A binder for this site had to meet a chemically mixed surface, where aromatic and aliphatic side chains lay among charged groups, the backbone of short strands, and loops rich in glycine and cysteine. Covering nonpolar surface is generally favorable, but polar groups covered along with it lose their water and need new partners. The target was a bacterial FeS cluster biogenesis domain-containing protein, and the binder was a helical minibinder of 91 residues. None of these binders was made or tested, and all structures and binding effects are predictions.

Target sequence: MFTITETAQKQIKEFFKDKELKPIRVFLNQGGCCGPQMALGLDDKKENDSVFKVDGVQYLIDKRLLIQVQPISVDYETNGFIVSSNLKFNSGCSSCGSTGGSCC

Starting binder sequence: SSARAFLAPLGVSARDARALMRILRKVARGRRISSRDRRILRRIARRVRRYGRRHGLSRAGENFLRLVMGFIRNPSPRDAQAIFLQMFNNQ

Structure prediction before any mutation:
Amino acid sequence: MFTITETAQKQIKEFFKDKELKPIRVFLNQGGCCGPQMALGLDDKKENDSVFKVDGVQYLIDKRLLIQVQPISVDYETNGFIVSSNLKFNSGCSSCGSTGGSCC
Amino acid sequence: SSARAFLAPLGVSARDARALMRILRKVARGRRISSRDRRILRRIARRVRRYGRRHGLSRAGENFLRLVMGFIRNPSPRDAQAIFLQMFNNQ
């Protein structure tokens, strides 16, 4: 299941207002020392993608990844996109962000 | 620009914000980063991390820092695009 808030939709439309429209890919960024995180990028559709079309914009996610992390929610908060998911991952950087400690 | 609006509150100079954009555009076009580019990226990450230790980071700020750290380790066009999008601010 994939959802995107109206706030995030507006920001995506503003991002593309003077650019060529491209699909938005939801992907797993392997990250630095803090382990994987969900992220947004630009990409073309591939055969193994699930495609979600919302307000004229296509959102892509690898079918296998979707099964692992659904439900996915995209929001926009405090000057940035936030991708929330059911990703259950213990990072290689234990205690990252748990007590305000530095990670990476 | 959007990058300056996102980065200035986090203690990143306008010069480093411009350098970040140059580096991201370069990688988005398939080019590699230099040793100097890596030093600039690490400096940006240090500024953001320092800001976060003193004031806390929003979720957007935390996401930015993690994207940059991953990008330093393995630069890719996809991750460059992700950082562009993370910094976008229509305010």
């Amino acid at each position: 299941m994939f959802t995107i808030t109206e706030t995030a939709q507006k920001q995506i439309k503003e991002f593309f207002k003077d650019k060529e429209l491209k699909p938005i890919r939801v992907f797993l960024n392997q990250g630095g020392c803090c382990g994987p995180q969900m992220a947004l990028g630009l990409d073309d559709k591939k055969e193994n993608d699930s495609v979600f079309k919302v307000d004229g914009v296509q959102y892509l996610i690898d079918k296998r990844l979707l099964i692992q992390v659904q439900p996915i929610s995209v929001d926009y908060e405090t000057n940035g996109f936030i991708v929330s998911s059911n990703l259950k991952f213990n990072s290689g950087c234990s205690s990252c962000g748990s007590t305000g400690g530095s990670c990476c | 620009s959007s990058a300056r609006a996102f980065l200035a509150p986090l203690g990143v100079s306008a010069r480093d914000a411009r350098a970040l954009m140059r580096i991201l555009r370069k990688v988005a076009r398939g080019r590699r980063i230099s040793s100097r580019d890596r030093r600039i990226l690490r400096r940006i990450a240090r500024r953001v991390r320092r800001y976060g230790r003193r004031h806390g980071l929003s979720r957007a700020g935390e996401n930015f820092l993690r994207l940059v750290m991953g990008f330093i380790r393995n630069p890719s066009p996809r991750d460059a695009q992700a950082i562009f999008l993370q910094m976008f601010n229509n305010q």

Each design was made from the best one so far, called the parent, and compared with it. Mutations always refer to the binder.

The first design carried Q86->F in helix 5. The starting binder had no reliably placed pose, so the glutamine had no assignable partners. Predicted affinity fell. The mutant could not be placed either, which left the loss unexplained, and the starting binder remained the parent.

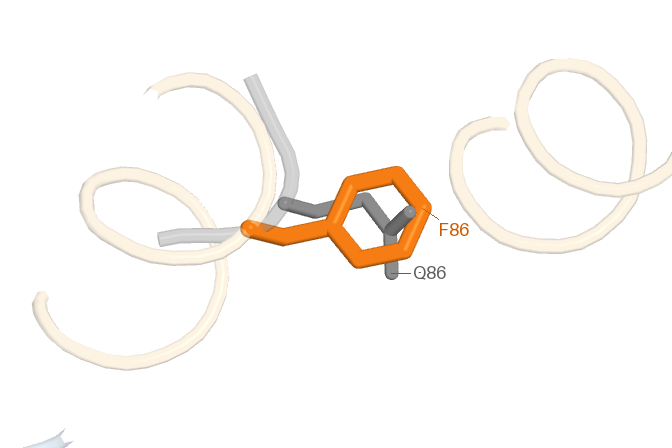
Q86->F is shown with the old binder laid onto the new pose, the old side chain gray and the new orange; target residues, blue in close-ups, are too distant to appear. Dashes in these pictures mark polar contacts in a single prediction; some don't hold up in repeat predictions, and the text doesn't count them.

Q81->D changed another helix 5 glutamine whose contacts were unknown. This mutation was predicted to stabilize the complex and was carried forward. The binder now took a defined pose, with D81 against target L42. The shorter side chain may have fitted better there, although contact with a leucine did not explain a benefit from negative charge.

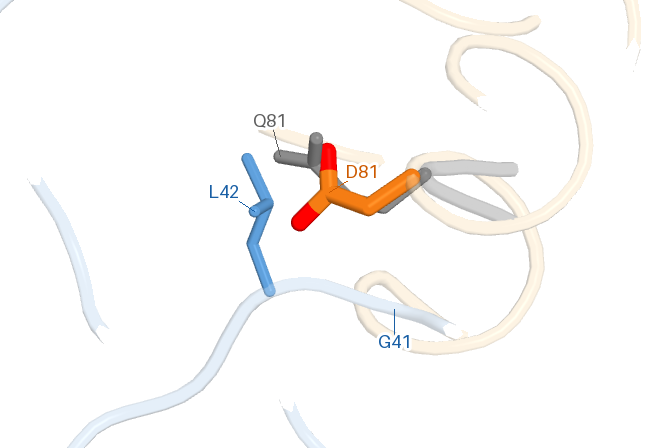
Q81->D is shown beside target G41 and L42.

In E62->M/Q91->N, the helix 4 glutamate had grazed target S94, while the terminal glutamine had no lasting partner. Predicted affinity rose, and both mutations entered the parent. M62 brushed target C96, N91 stayed free, and binder A60 settled against target G80. Better seating of helix 4 was a plausible cause, but neither mutation could be credited alone.

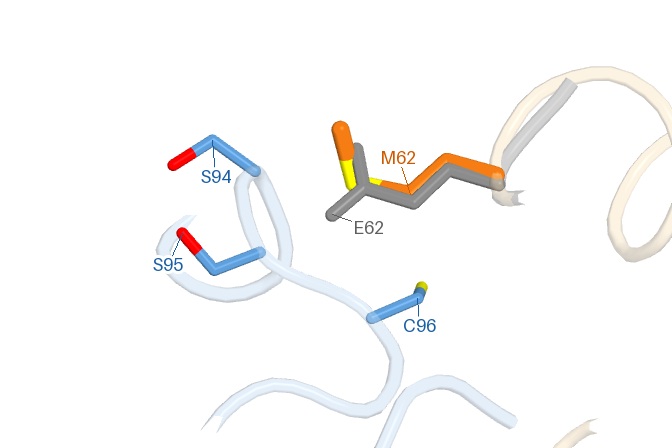
E62->M is shown with target S94, S95 and C96.

G61->Q/D79->L replaced a helix 4 glycine that made no steady contact and a helix 5 aspartate that just reached target F27. Predicted affinity rose sharply, making this the new parent. L79 packed against target F27 and N29, while Q61 only skimmed target N79. Hydrogen bonds also formed from binder N63 to the target F81 backbone, and from the backbones of binder R66 and L67 to target N29 and Q37, respectively. Leucine probably suited the aromatic ring better than a strongly hydrated carboxylate did, though its share of the gain was not isolated.

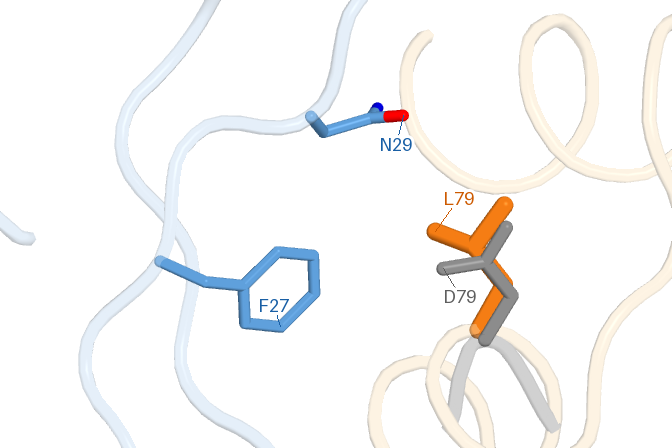
D79->L is shown with target F27 and N29.

M69->L altered a helix 4 methionine in light contact with target G32 and C104. Predicted affinity was essentially unchanged, and the parent was kept. L69 grazed target G31 and G32. Binder N63 gained a hydrogen bond to target Q37, while binder R66 lost its bonds to the backbone of target G35 and P36. This peripheral position seemed to accept either nonpolar side chain.

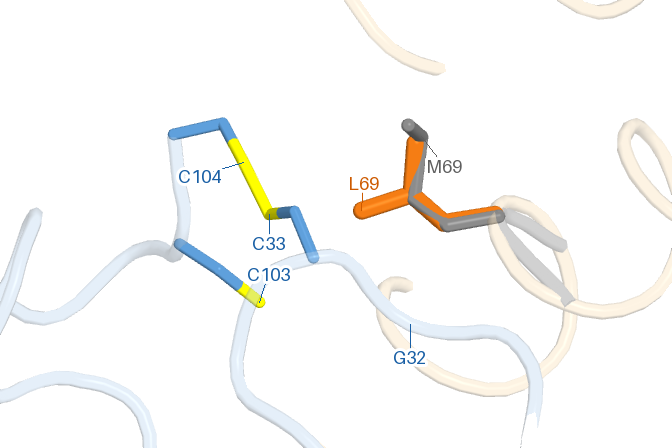
M69->L is shown near target G32, C33, C103 and C104.

N63->Y removed the helix 4 amide that bonded to the backbone of target F81. The complex was predicted to be about as stable as before, so asparagine stayed. Y63 lay against target A39 and V83, bonded to the target L40 backbone, and used its own backbone to bond to target Q37. With nearby contacts also rearranged, one set of interactions apparently substituted for another.

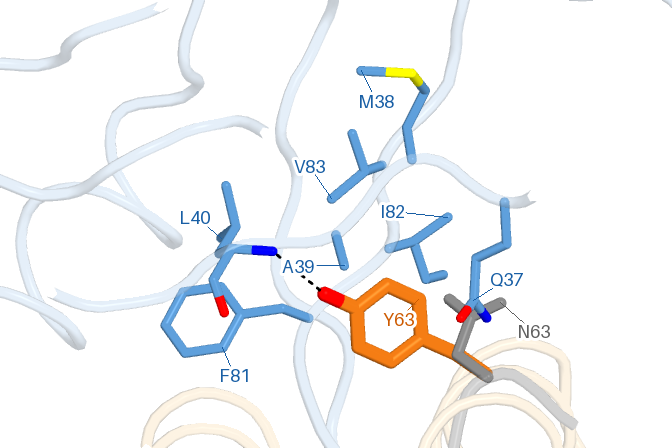
N63->Y is shown among target Q37, A39, L40, F81 and V83.

Both mutations of L65->Y/G70->L lay in helix 4, where L65 had no regular partner and G70 lightly touched target N29, G31 and G32. The pair was predicted to destabilize the complex and was dropped. Y65 brushed target C104 and L70 pressed on target N29, but the backbone bonds from binder R66 and L67 to target N29 and Q37 disappeared. Bulk at position 70 may have displaced the helix, although the tyrosine could also have contributed.

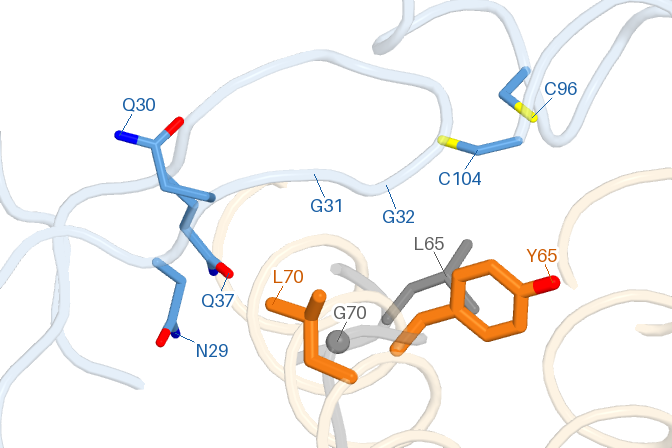
L65->Y/G70->L is shown with target N29, G31, G32, Q37 and C104.

F88->H/N90->Q changed the binder's terminal loop. F88 had rested on target E14 and F15, with its backbone bonded to target Y76, and N90 had also rested on E14. Predicted affinity held level, and the parent stood. The new residues preserved those contacts and both added hydrogen bonding to target Q11. Exposed hydrogen bonds compete with water, which may be why these brought no net gain.

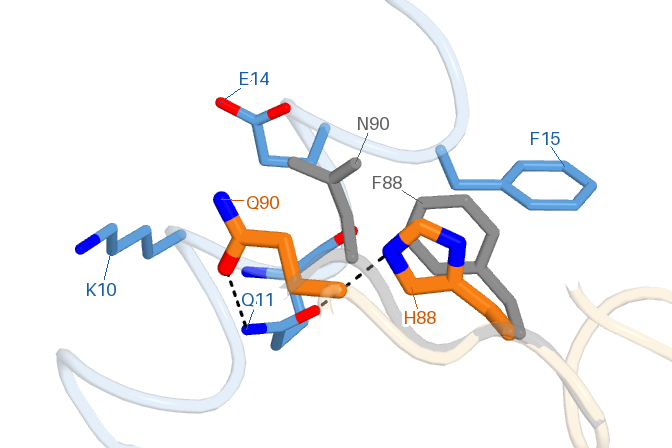
F88->H/N90->Q is shown with target K10, Q11, E14 and F15.

R78->E/N90->S reversed a charge in helix 5 and shortened the loop residue beside target E14. R78 had lain against target F27 and formed a salt bridge with target D43, close to the positive target residues R25 and K46. There was little change in predicted affinity, and neither mutation was kept. E78 faced the like charge of D43, while S90 bonded to target Q11. Relief of the arginine's repulsions, or the new loop bonds, may have offset the lost salt bridge.

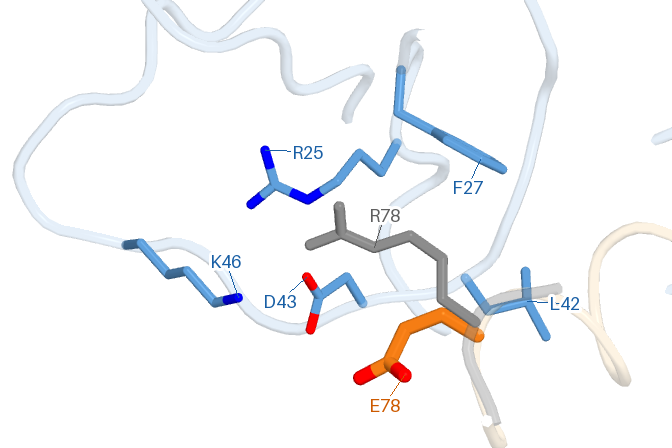
R78->E is shown with target R25, F27, L42, D43 and K46.

R78->E/A82->T paired the same reversal with a mutation one helical turn away, where alanine had sat against target F27. Predicted affinity fell steeply, and the design was set aside. The pose shifted: E78 lost steady contact, T82 met target G41 and bonded to the target L42 backbone, and binder N63 and R66 lost hydrogen bonds. Since R78->E had been tolerated alongside N90->S, the branched threonine was the likelier cause.

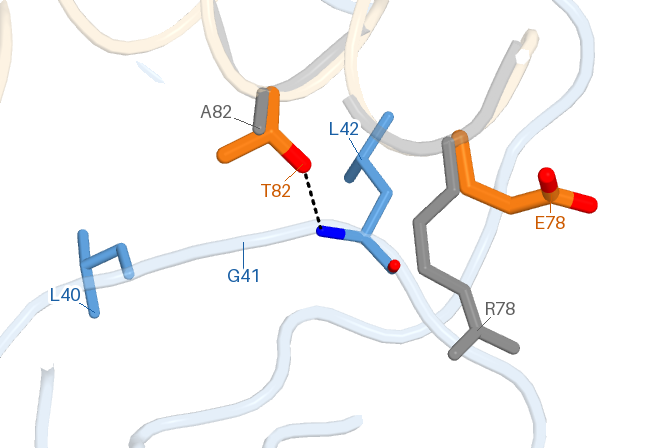
R78->E/A82->T is shown with target L40, G41 and L42, the old binder laid onto the new pose.

M69->E/F88->H replaced the methionine bordering target G32 and C104 and the ring lying on target E14 and F15. The predicted effect was neutral, leaving the parent in place. H88 again kept the packing and bonded to target Q11, while E69 only skirted the target's cysteine-bearing loops. Binder R66 lost its bonds to target G35 and P36. Position 69 was probably exposed enough to bear a charge, and histidine appeared to be an adequate ring at 88.

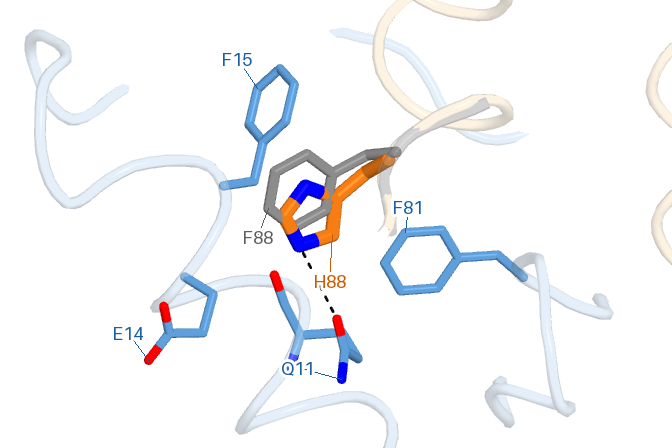
F88->H is shown with target Q11, E14, F15 and F81.

Q61->G/L67->D restored glycine where Q61 had skimmed target N79, and changed a helix 4 leucine that met target Q37 through packing and a backbone hydrogen bond. The pair was predicted to destabilize the complex greatly and was discarded. D67 bonded to target N29, but the binder R66 backbone lost that partner, and binder F6 and A60 left target N79 and G80. Partly burying a carboxylate was a likely cost, though the loss of Q61 may also have mattered.

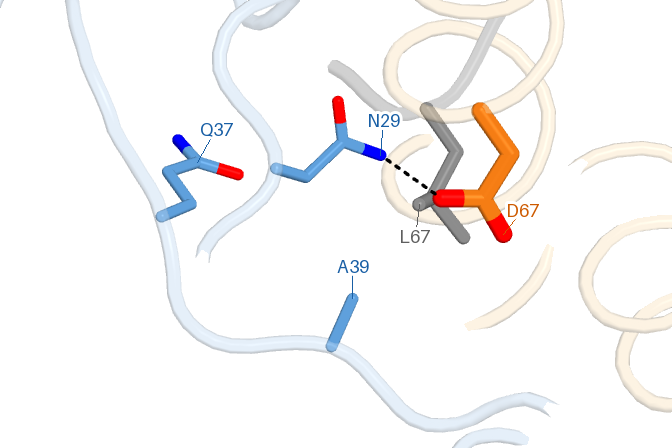
L67->D is shown with target N29, Q37 and A39.

R53->L lay in helix 3, where the arginine had no persistent contact with the target. Predicted affinity hardly moved, and the parent was retained. Leucine found no partner either, consistent with a position outside the interface.

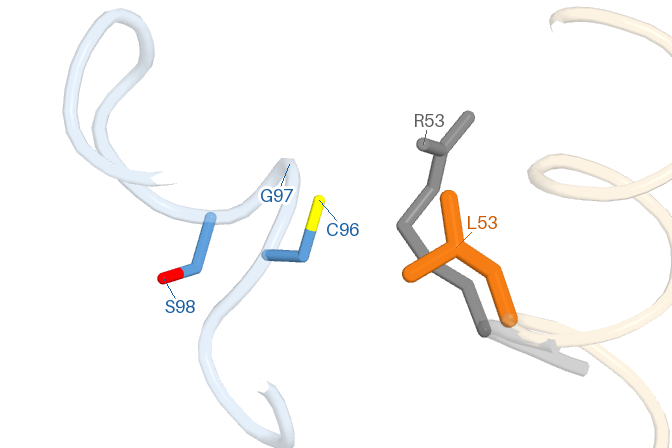
R53->L is shown with target C96, G97 and S98.

R78->Y/F88->M exchanged the arginine paired with target D43 and the phenylalanine on target E14 and F15. A large fall in predicted affinity ruled this design out. Y78 lay against target R25, F27 and D43 without a salt bridge. M88 retained only target F15, and binder N90 and L67 lost their contacts with target E14 and Q37. The earlier tolerance of E78 and H88 suggested that losing the flat ring at 88 mattered, but a poor fit of tyrosine could not be excluded.

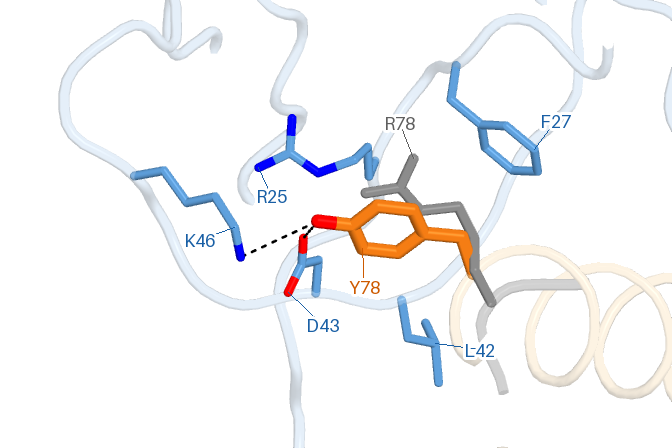
R78->Y is shown with target R25, F27, L42, D43 and K46.

A82->N changed only the helix 5 alanine facing target F27. Predicted affinity dropped far below that of the parent, which was kept. No dependable pose remained from which to read contacts. Together with the threonine design, this suggested that the space beside F27 was too tight for a larger, more polar residue.

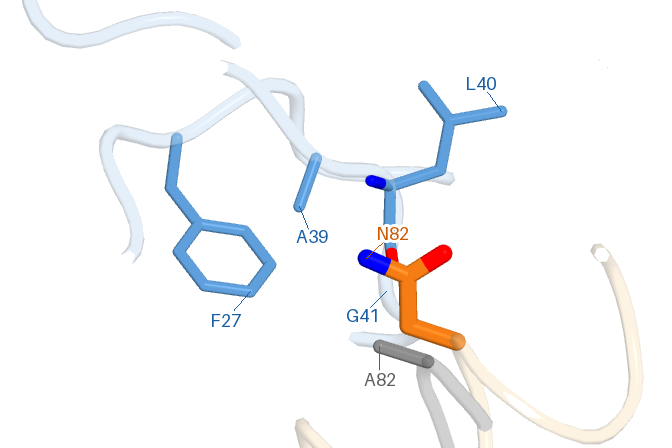
A82->N is shown with target F27, A39, L40 and G41.

In M62->T/L85->A, the helix 4 methionine had no steady contact in the current parent, whereas L85 in helix 5 nestled among target F15, L40 and F81. Severe destabilization was predicted, and the pair was rejected. The binder could no longer be placed with confidence. Alanine probably left this hydrophobic pocket underfilled, although an effect of threonine on helix 4 was not separated out.

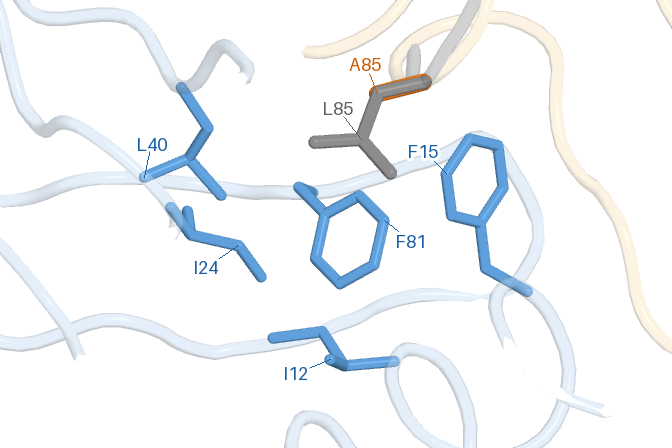
L85->A is shown with target I12, F15, I24, L40 and F81.

F84->E replaced a helix 5 phenylalanine that had no consistent target partner. Predicted affinity rose, and the design became the parent. E84 lightly touched target F15 and K19, and binder L65 gained packing on target C104, while the binder L67 backbone lost its bond to target Q37. Trading an unused nonpolar ring for a carboxylate near a lysine may have helped, though no salt bridge was seen.

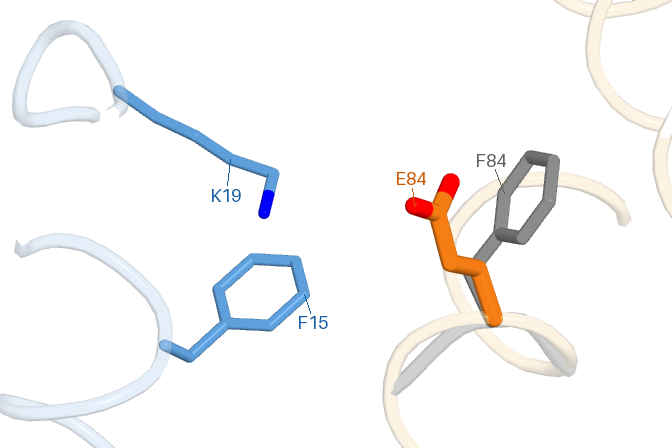
F84->E is shown with target F15 and K19.

L85->W enlarged the leucine held by target F15, L40 and F81. The mutation was predicted to destabilize the complex strongly, so leucine was retained. The pose became uncertain, presumably because the indole was too large for the pocket. Read alongside the alanine design, this implied that size mattered here as well as hydrophobicity.

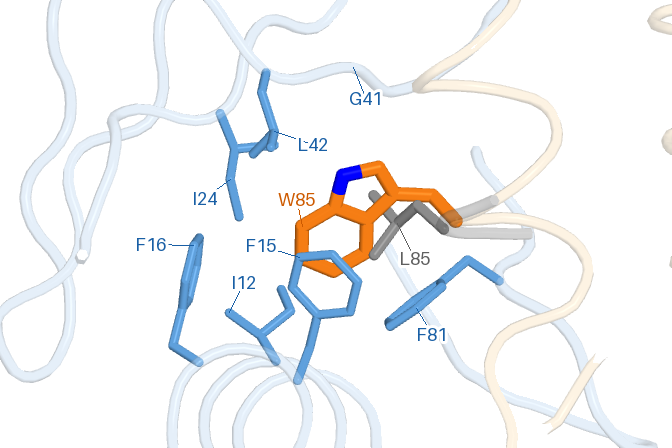
L85->W is shown among target I12, F15, F16, I24, L42 and F81.

The best design overall carried G61->Q/E62->M/D79->L/Q81->D/F84->E/Q91->N. It had a confidently modelled interface and a predicted affinity far above that of the starting binder.

Final binder sequence: SSARAFLAPLGVSARDARALMRILRKVARGRRISSRDRRILRRIARRVRRYGRRHGLSRAQMNFLRLVMGFIRNPSPRLADAIELQMFNNN

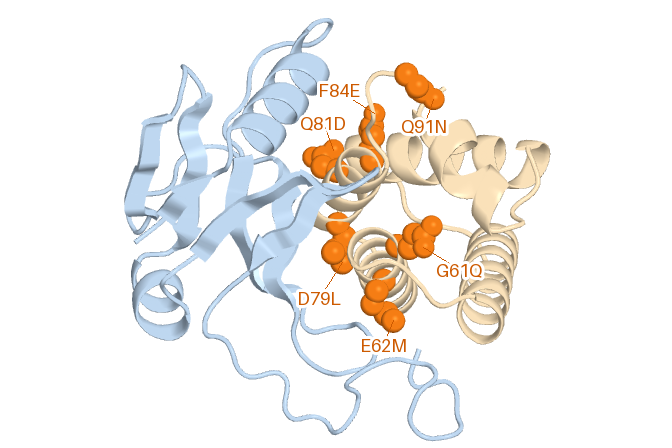
The whole final complex is shown with the target pale blue, the binder pale orange, and side chains that differ from the start as orange spheres.

The predictions favored an interface carried by binder helices 4 and 5 and the terminal loop. On helix 5, they favored a medium-sized aliphatic residue at 85 for the pocket of target F15, L40 and F81, a small alanine at 82 and leucine at 79 against target F27, aspartate over glutamine at 81, and glutamate over phenylalanine at 84. Binder R78 paired with target D43, but appeared replaceable in one combination. At binder position 88, a flat ring, either phenylalanine or histidine, suited target E14 and F15.

On helix 4, the preferred model had L67 against target N29 and Q37, R66 bonded to the backbone of target C34, G35 and P36, and R59 paired with target E77, although neither arginine was varied. Position 63 could reach the target backbone with asparagine or tyrosine. The predictions gave no net reward for extra hydrogen bonds to target Q11 or for the mutations at binder positions 53 and 69. They argued against enlarging 82 or 85 and, with the uncertainty of paired mutations, against shrinking 85, adding bulk at 70, placing a carboxylate at 67 or removing the ring at 88.